# Mutating a minibinder against antibiotic biosynthesis monooxygenase

The target was an antibiotic biosynthesis monooxygenase, or possibly one domain of it.

Target sequence: MLVITGFLTFRPEDRDEVLEGLHAVTELSRKDPGCIDYWWAEEIERPNTFRFFEAWESAELFEAHRAMPYEVAFNERYLPKMTGADAHIYTATDRTSAMGS

Starting minibinder of 76 residues: MREEAAALLREKIASAKNEKVRSTMEHMLAFTLQGKKALKPLKSVVGYAKRKFPDDPDIKEVSAAADAYIAAEERS

Computed backbone of the complex, before any changes:
Amino acid sequence: MLVITGFLTFRPEDRDEVLEGLHAVTELSRKDPGCIDYWWAEEIERPNTFRFFEAWESAELFEAHRAMPYEVAFNERYLPKMTGADAHIYTATDRTSAMGS
Amino acid sequence: MREEAAALLREKIASAKNEKVRSTMEHMLAFTLQGKKALKPLKSVVGYAKRKFPDDPDIKEVSAAADAYIAAEERS
């Protein structure tokens, strides 16, 4: 199981366009083969900084997601607009509920 | 082989009732249409489809067609 989490920061003037792009890519990515979890959230302390969390069944299925035309198009359009970024990849053995169910 | 696999995928996508099955076949189609450069992601999605939907007859049929296409491309 692969977990990718980090953030992207954008200019305030790009915010509305970025939010539309993030919504669209989220709807598509959640349907991708091997997607366990996928979401974006804005940081409370840093406006226009959006954290993401992705969980994939395998590195191979994450790579297949990265190769989808919609994902390539999203990255080509939005990554050049960012003013800050960081991300880390974690390999996880398993995922279990902390809530008892 | 590629055209044959793509045609079968389009047919099964159009009649698919399960959204996860349809999405899986749509991903197979997207990588099949990209040709030899996308064989690696195609193989990954075919492997996923066989594990997740082992008893789905449409998945079995499209996966067999994709496997034949992959084998043909790897020999050419």
């Amino acid at each position: 199981m692969l977990v990718i989490t980090g953030f992207l920061t954008f200019r305030p003037e790009d915010r509305d366009e970025v939010l539309e792009g993030l919504h669209a890519v989220t709807e598509l990515s959640r349907k991708d083969p091997g997607c366990i979890d996928y979401w974006w959230a804005e940081e409370i302390e840093r406006p226009n900084t959006f954290r993401f969390f992705e969980a994939w069944e395998s590195a191979e299925l994450f790579e297949a997601h990265r190769a989808m035309p919609y994902e390539v198009a999203f990255n080509e359009r939005y990554l050049p607009k960012m003013t800050g970024a960081d991300a880390h990849i974690y390999t996880a053995t398993d995922r279990t509920s902390a809530m008892g169910s | 082989m590629r055209e044959e696999a793509a045609a079968l995928l389009r047919e099964k996508i159009a009649s698919a009732k399960n959204e996860k099955v349809r999405s899986t076949m749509e991903h197979m189609l997207a990588f099949t249409l990209q040709g030899k450069k996308a064989l690696k992601p195609l193989k990954s999605v075919v492997g996923y489809a066989k594990r997740k939907f082992p008893d789905d007859p449409d998945i079995k049929e499209v996966s067999a067609a994709a496997d034949a296409y992959i084998a043909a491309e790897e020999r050419s």

The site combined two stretches of the target. One ran from a helix carrying Arg30 and Lys31 into the loop from Asp32 to Cys35. The other, mostly helical, spanned Glu57 to Pro69 and placed glutamates beside nonpolar Leu61, Ala64, Ala67 and Met68. The binder met this surface with helices 2 and 3.

All structures and outcomes here were predicted by computation, and none was checked by experiment. Each variant was made from, and compared with, the best design so far, called the working design. Mutations always refer to the binder.

## 1. H27K and L33E

In binder helix 2, His27 hydrogen-bonded to target Asp32 and lay against Pro33 and Met68, while the binder's Leu33 had no stable contact. With H27K and L33E, the variant scored far below the starting design. Lys27 kept those neighbours and formed a salt bridge with Asp32, but binder Ala30 lost target Met68. Partly burying a charge may have outweighed the salt bridge, although L33E could also have contributed.

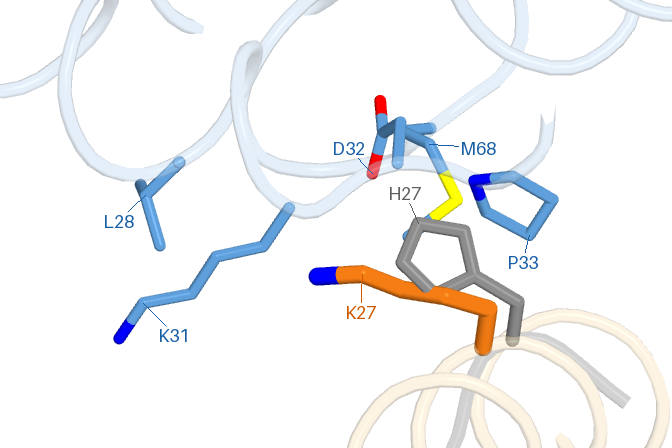
H27K beside target Asp32, Pro33 and Met68, with the old side chain gray, the new one orange and target residues blue. Only one of the repeated predictions is pictured each time, with dashes for its possible hydrogen bonds; the discussion ignores those that don't recur across predictions.

## 2. S44T and Y48W

S44T and Y48W altered helix 3, where Ser44 touched target Glu60 and Tyr48 covered target Pro33, Gly34 and Leu61. The pair came out ahead in the prediction and became the working design. Thr44 additionally reached Leu61, and Trp48 kept the tyrosine's partners while hydrogen-bonding to target Glu57. Binder Ala30 gained target Pro69, whereas the salt bridges from binder Lys40 and Lys52 to target Glu63 and Glu57 disappeared. Fuller packing around Leu61 plausibly compensated, though neither mutation was tested alone.

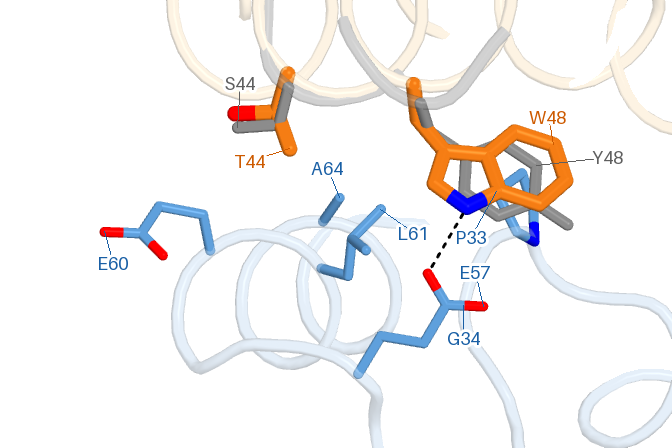
S44T and Y48W with target Pro33, Gly34, Glu57, Glu60 and Leu61.

## 3. H27W

H27W put a larger ring in place of the histidine that contacted target Asp32, Pro33 and Met68. This was a much poorer predicted binder, and it could not be placed reliably on the target. The rigid indole may have been too bulky for the space between the target's loop and Met68.

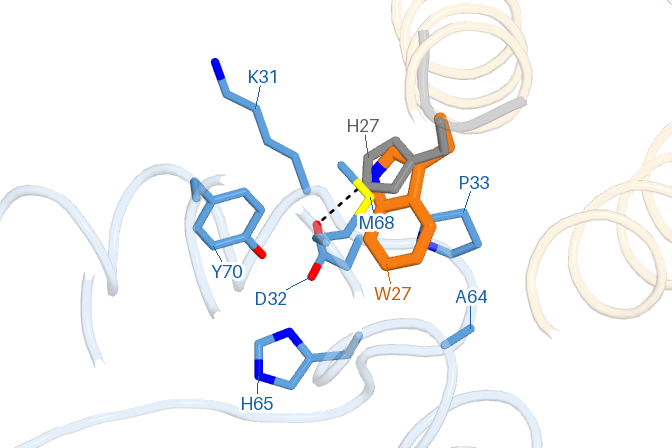
H27W among target Asp32, Pro33, Ala64, His65 and Met68.

## 4. E19W, H27L and P41I

E19W removed a salt bridge to target Lys31, H27L removed the hydrogen bond to target Asp32, and P41I replaced a helix 3 proline resting on target Ala64 and Ala67. Together they were expected to hurt greatly. No dependable complex emerged, leaving no contacts from which to assign blame.

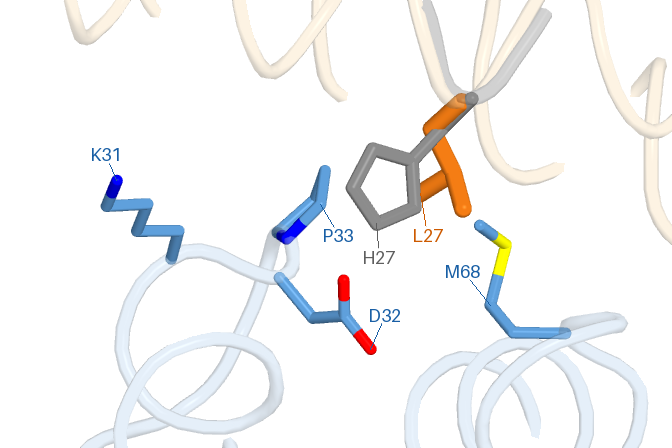
H27L near target Lys31, Asp32, Pro33 and Met68.

## 5. E19G, F31A and V45N

Binder Glu19 paired with target Lys31, binder Phe31 covered target Ala64, Ala67 and Met68, and binder Val45 touched target Pro33. Combining E19G, F31A and V45N left the variant far behind in the prediction, with its placement uncertain. Losing a charge pair, shrinking a nonpolar contact, adding a polar amide and putting glycine in a helix were all possible costs.

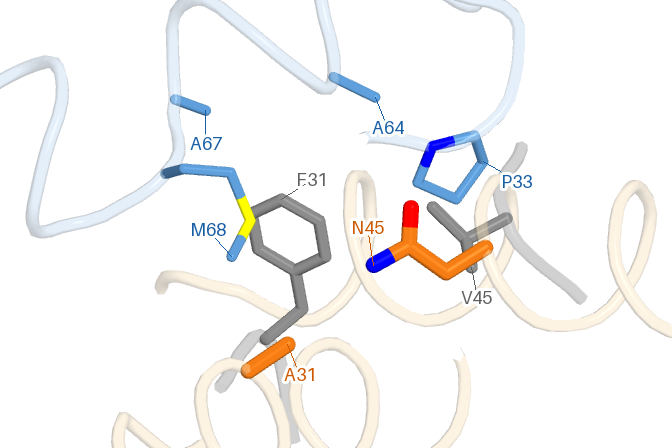
F31A and V45N with target Pro33, Ala64, Ala67 and Met68.

## 6. W48L

Binder Trp48 lay across target Pro33, Gly34 and Leu61 and hydrogen-bonded to Glu57. W48L alone scored far below the working design, and the binder had no well-defined position. Leucine is nonpolar but offers neither a broad flat face nor a side-chain hydrogen-bond donor, which suggested that hydrophobicity was not enough here.

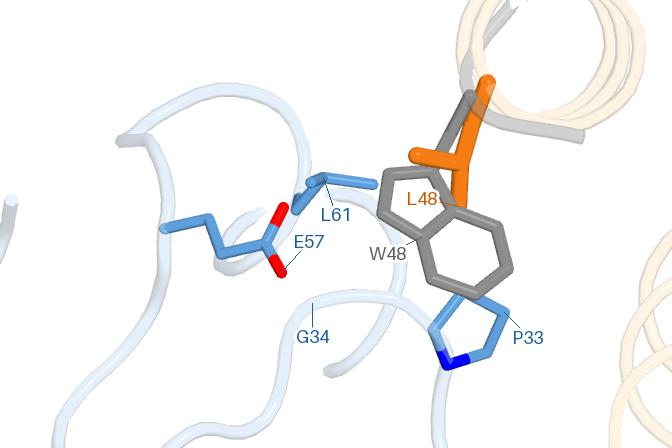
W48L against target Pro33, Gly34, Glu57 and Leu61.

## 7. K20R, S23A and P41Y

K20R changed a lysine with no lasting contact, S23A removed a hydrogen bond to the backbone of target Lys31, and P41Y replaced the proline on target Ala64 and Ala67. The result was a better predicted binder, and all three mutations were carried forward. Tyr41 kept both alanines and extended to target Glu63. Binder Arg20 only grazed target Arg30 and Lys31, and binder Ala23 brushed Lys31. The tyrosine's wider reach was a plausible cause, but this variant did not isolate it.

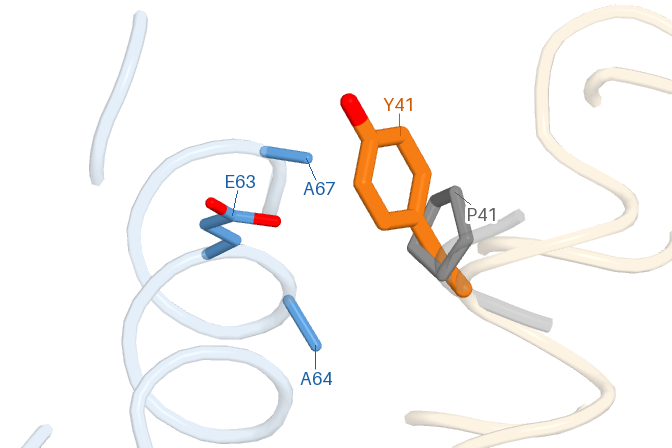
P41Y over target Glu63, Ala64 and Ala67.

## 8. T44K

T44K introduced a positive charge where threonine touched target Glu60 and Leu61. It came out far behind in the prediction. Lys44 touched Glu60 without forming a salt bridge and lost Leu61, and the binder shifted on the target. A compact side chain seemed to matter more than an opposite charge.

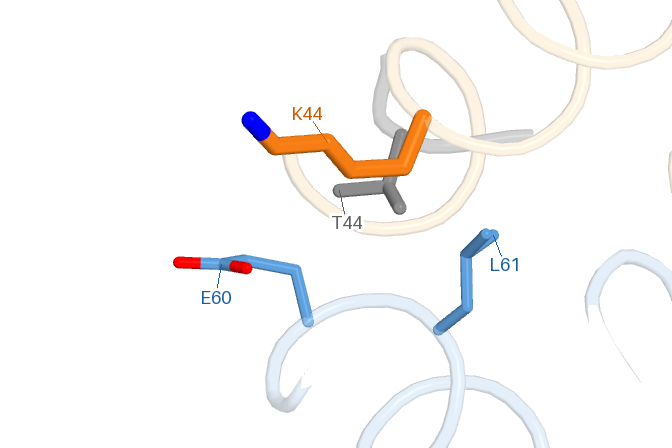
T44K beside target Glu60 and Leu61.

## 9. Y41P

Y41P restored the original proline in place of the tyrosine spanning target Glu63, Ala64 and Ala67. The reversion scored below the working design. Pro41 reached only Ala64, supporting the idea that tyrosine helped by covering more of the target helix.

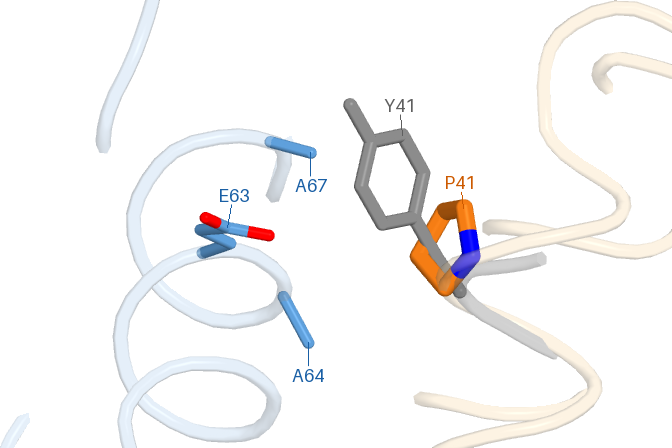
Y41P with target Glu63, Ala64 and Ala67.

## 10. T44M

The threonine against target Glu60 and Leu61 gave way to a longer, uncharged side chain in T44M. The mutation was expected to hurt badly. Met44 retained Glu60 but lost Leu61, although binder Ala23 settled against target Lys31. Lysine had lost the same contact, so threonine's short, branched shape probably fitted this spot better.

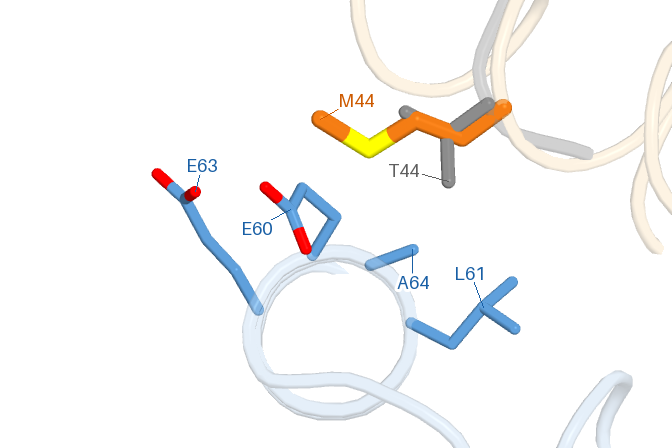
T44M near target Glu60, Leu61, Glu63 and Ala64.

## 11. R20K, A23I and W48Y

R20K and A23I changed residues that skimmed target Lys31, while W48Y replaced the ring contacting target Pro33, Gly34, Leu61 and Glu57. This variant was a far poorer predicted binder, without a trustworthy bound arrangement. Binder Lys20 and Tyr48 had both been accommodated at the start, casting some suspicion on the bulky Ile23, though losing tryptophan may also have mattered.

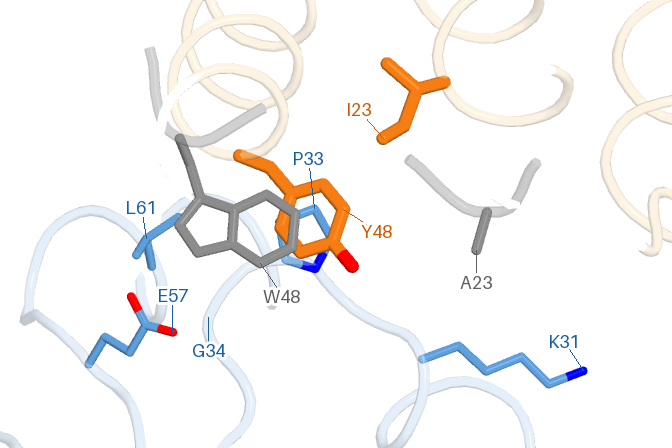
W48Y and A23I, overlaid on the earlier design's pose, with target Lys31, Pro33, Glu57 and Leu61.

## 12. E19N and Y41Q

Binder Glu19 lay against target Lys31 in a salt bridge, and binder Tyr41 covered target Glu63, Ala64 and Ala67. With E19N and Y41Q, the design scored far lower. Asn19 hardly met Lys31, Gln41 kept only Ala67, and binder Val45 lost target Pro33. Thinner contact with both stretches of the site probably explained the drop.

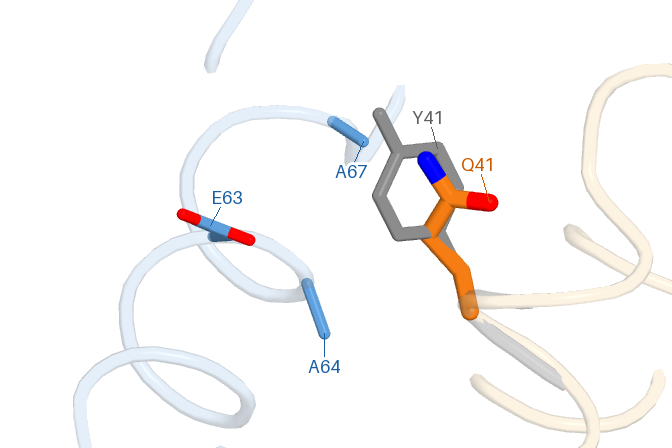
Y41Q beside target Glu63, Ala64 and Ala67.

## 13. H27M

H27M exchanged the histidine that hydrogen-bonded to target Asp32 and touched Pro33 and Met68. The variant scored above the working design and replaced it. Met27 gave up the hydrogen bond but kept those neighbours and added target Ala64. Binder Ala23 and Thr24 also gained packing against target Lys31 and Pro33, respectively. Flexible, unbranched and uncharged, methionine probably filled this space without tryptophan's bulk or lysine's burial cost.

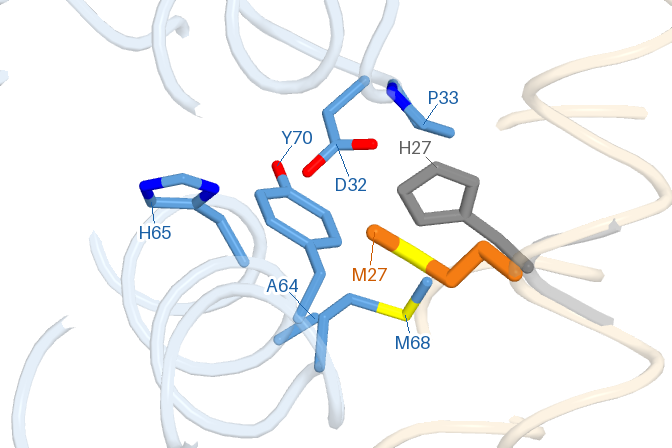
H27M among target Asp32, Pro33, Ala64, His65 and Met68.

## 14. F31I and Y41T

F31I and Y41T replaced two rings that shared target Ala64 and Ala67, the first also touching Met68 and the second Glu63. The prediction put this variant far behind. Ile31 made no persistent contact and Thr41 kept only Ala64. Binder Val45 lost target Pro33, although binder Met27 gained target His65. The shorter, branched side chains apparently could not span the target helix, but their separate effects were unresolved.

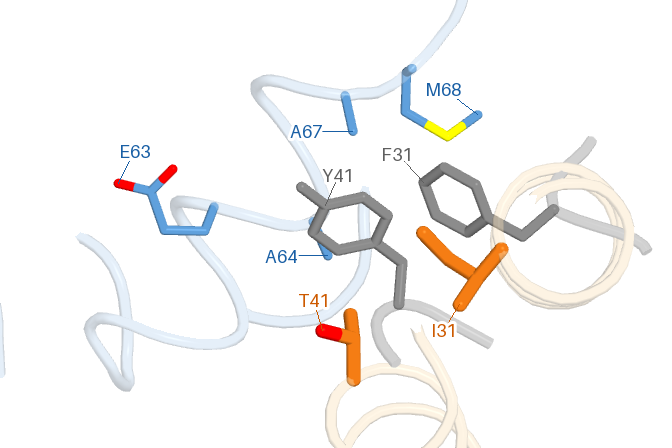
F31I and Y41T with target Glu63, Ala64, Ala67 and Met68.

## 15. A23V

A23V enlarged the alanine resting against target Lys31, and gave a poorer predicted binder. Val23 still touched Lys31, but binder Met27, Val45 and Trp48 lost target Asp32, Pro33 and Gly34, respectively. The extra bulk may have held the binder off the loop, consistent with the earlier variant containing isoleucine here.

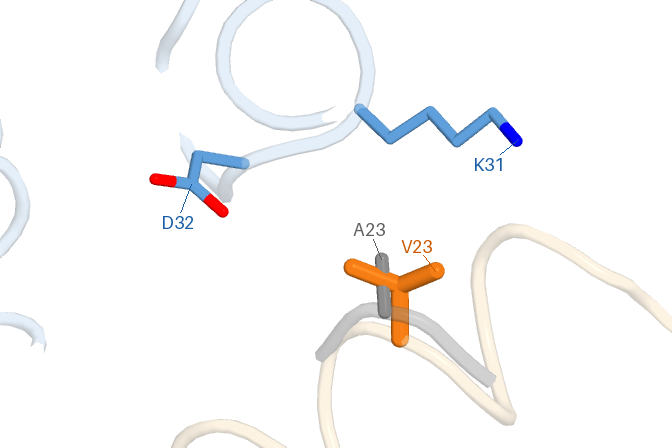
A23V next to target Lys31 and Asp32.

## 16. E26D, M27R and A30E

Along binder helix 2, Glu26 brushed target Met68, Met27 contacted target Asp32, Pro33, Ala64 and Met68, and binder Ala30 met target Met68 and Pro69. E26D, M27R and A30E together scored far below the working design, and their contacts could not be established. Larger, charged side chains around the nonpolar Met68 were a likely difficulty.

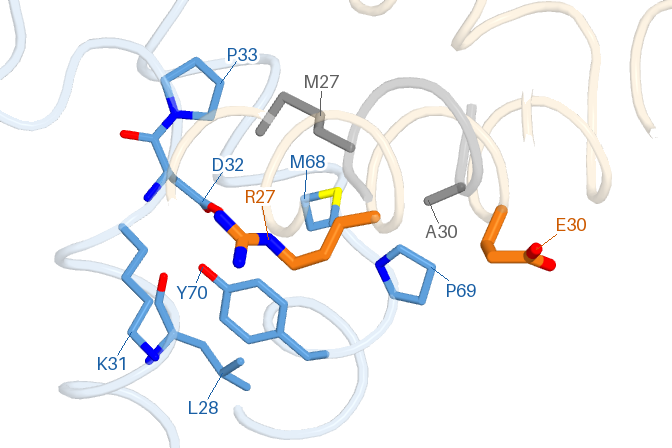
M27R and A30E, superimposed on the earlier design's pose, with target Asp32, Pro33, Met68 and Pro69.

## 17. Y41P

Y41P again removed the tyrosine from target Glu63, Ala64 and Ala67, now in a binder carrying Met27. Here it was expected to hurt severely, and no reliable placement was found. The direction agreed with variant 9, but the contacts did not explain the larger penalty.

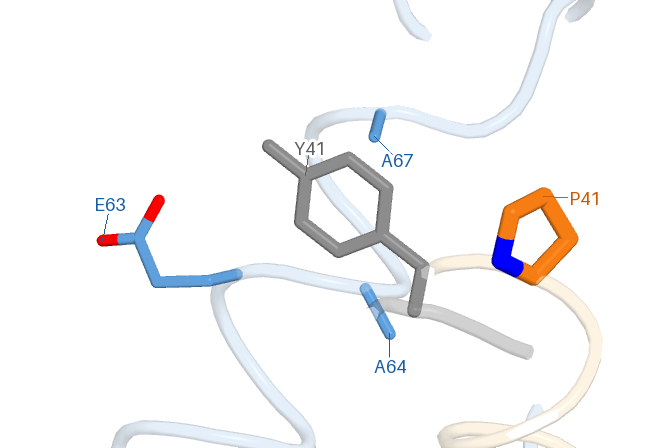
Y41P, laid over the earlier design's pose, beside target Glu63, Ala64 and Ala67.

## 18. M27H, Q34I and W48N

M27H reverted the methionine between the target's loop and Met68, Q34I changed a glutamine at the fringe of target Ala67 and Pro69, and W48N removed the ring over target Pro33, Gly34 and Leu61. The variant came out far behind in the prediction, with its binding mode unresolved. Earlier single mutations suggested that giving up Met27 and Trp48 both contributed, while the effect of Q34I remained unknown.

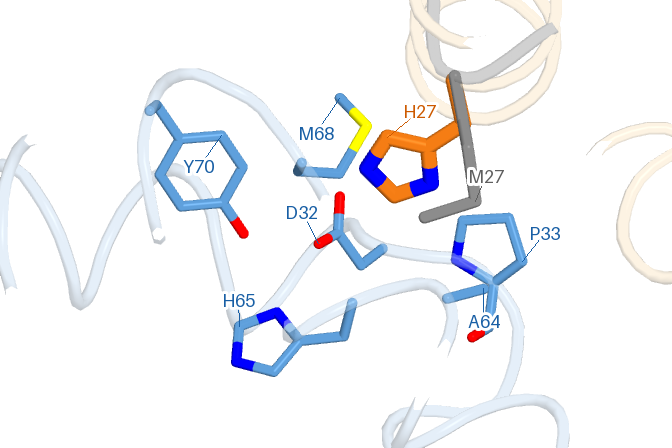
M27H, overlaid on the earlier design's pose, among target Asp32, Pro33, Ala64 and Met68.

## The final design and what the target favored

Variant 13 was the best overall and a far better predicted binder than the start. It carried K20R, S23A, H27M, P41Y, S44T and Y48W, and its interface was modelled with confidence.

Final sequence: MREEAAALLREKIASAKNERVRATMEMMLAFTLQGKKALKYLKTVVGWAKRKFPDDPDIKEVSAAADAYIAAEERS

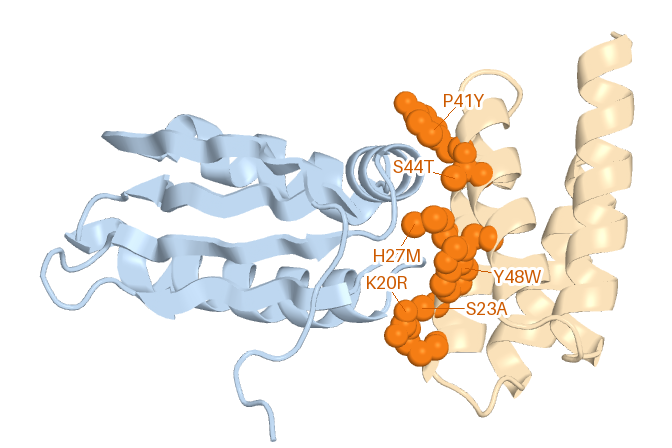
The whole final complex, with the target pale blue, the binder pale orange and side chains that differ from the start as orange spheres.

The predictions favored broad aromatic side chains over the target's small and nonpolar residues. Binder Trp48 covered target Pro33, Gly34 and Leu61 while hydrogen-bonding to Glu57, and binder Tyr41 spanned target Glu63, Ala64 and Ala67. Binder Phe31 covered the adjoining patch out to target Met68, although it was only ever changed alongside other residues. Between the target's loop and helix, flexible, uncharged methionine was preferred at binder position 27.

Compact residues were favored elsewhere on the binder: threonine at 44 against target Glu60 and Leu61, and alanine over valine at 23. Binder Thr24, Ala30 and Val45 added packing. At the edge, target Lys31 formed a salt bridge with binder Glu19 and a backbone hydrogen bond with binder Arg20, neither tested in isolation.

The predictions disfavored the smaller replacements tried at binder positions 41 and 48, long side chains at 44, branched bulk at 23 and tryptophan at 27. Variants placing positive charges near target Asp32 or Glu60 also fell far behind, suggesting that close fit mattered more at this site than added charge pairing.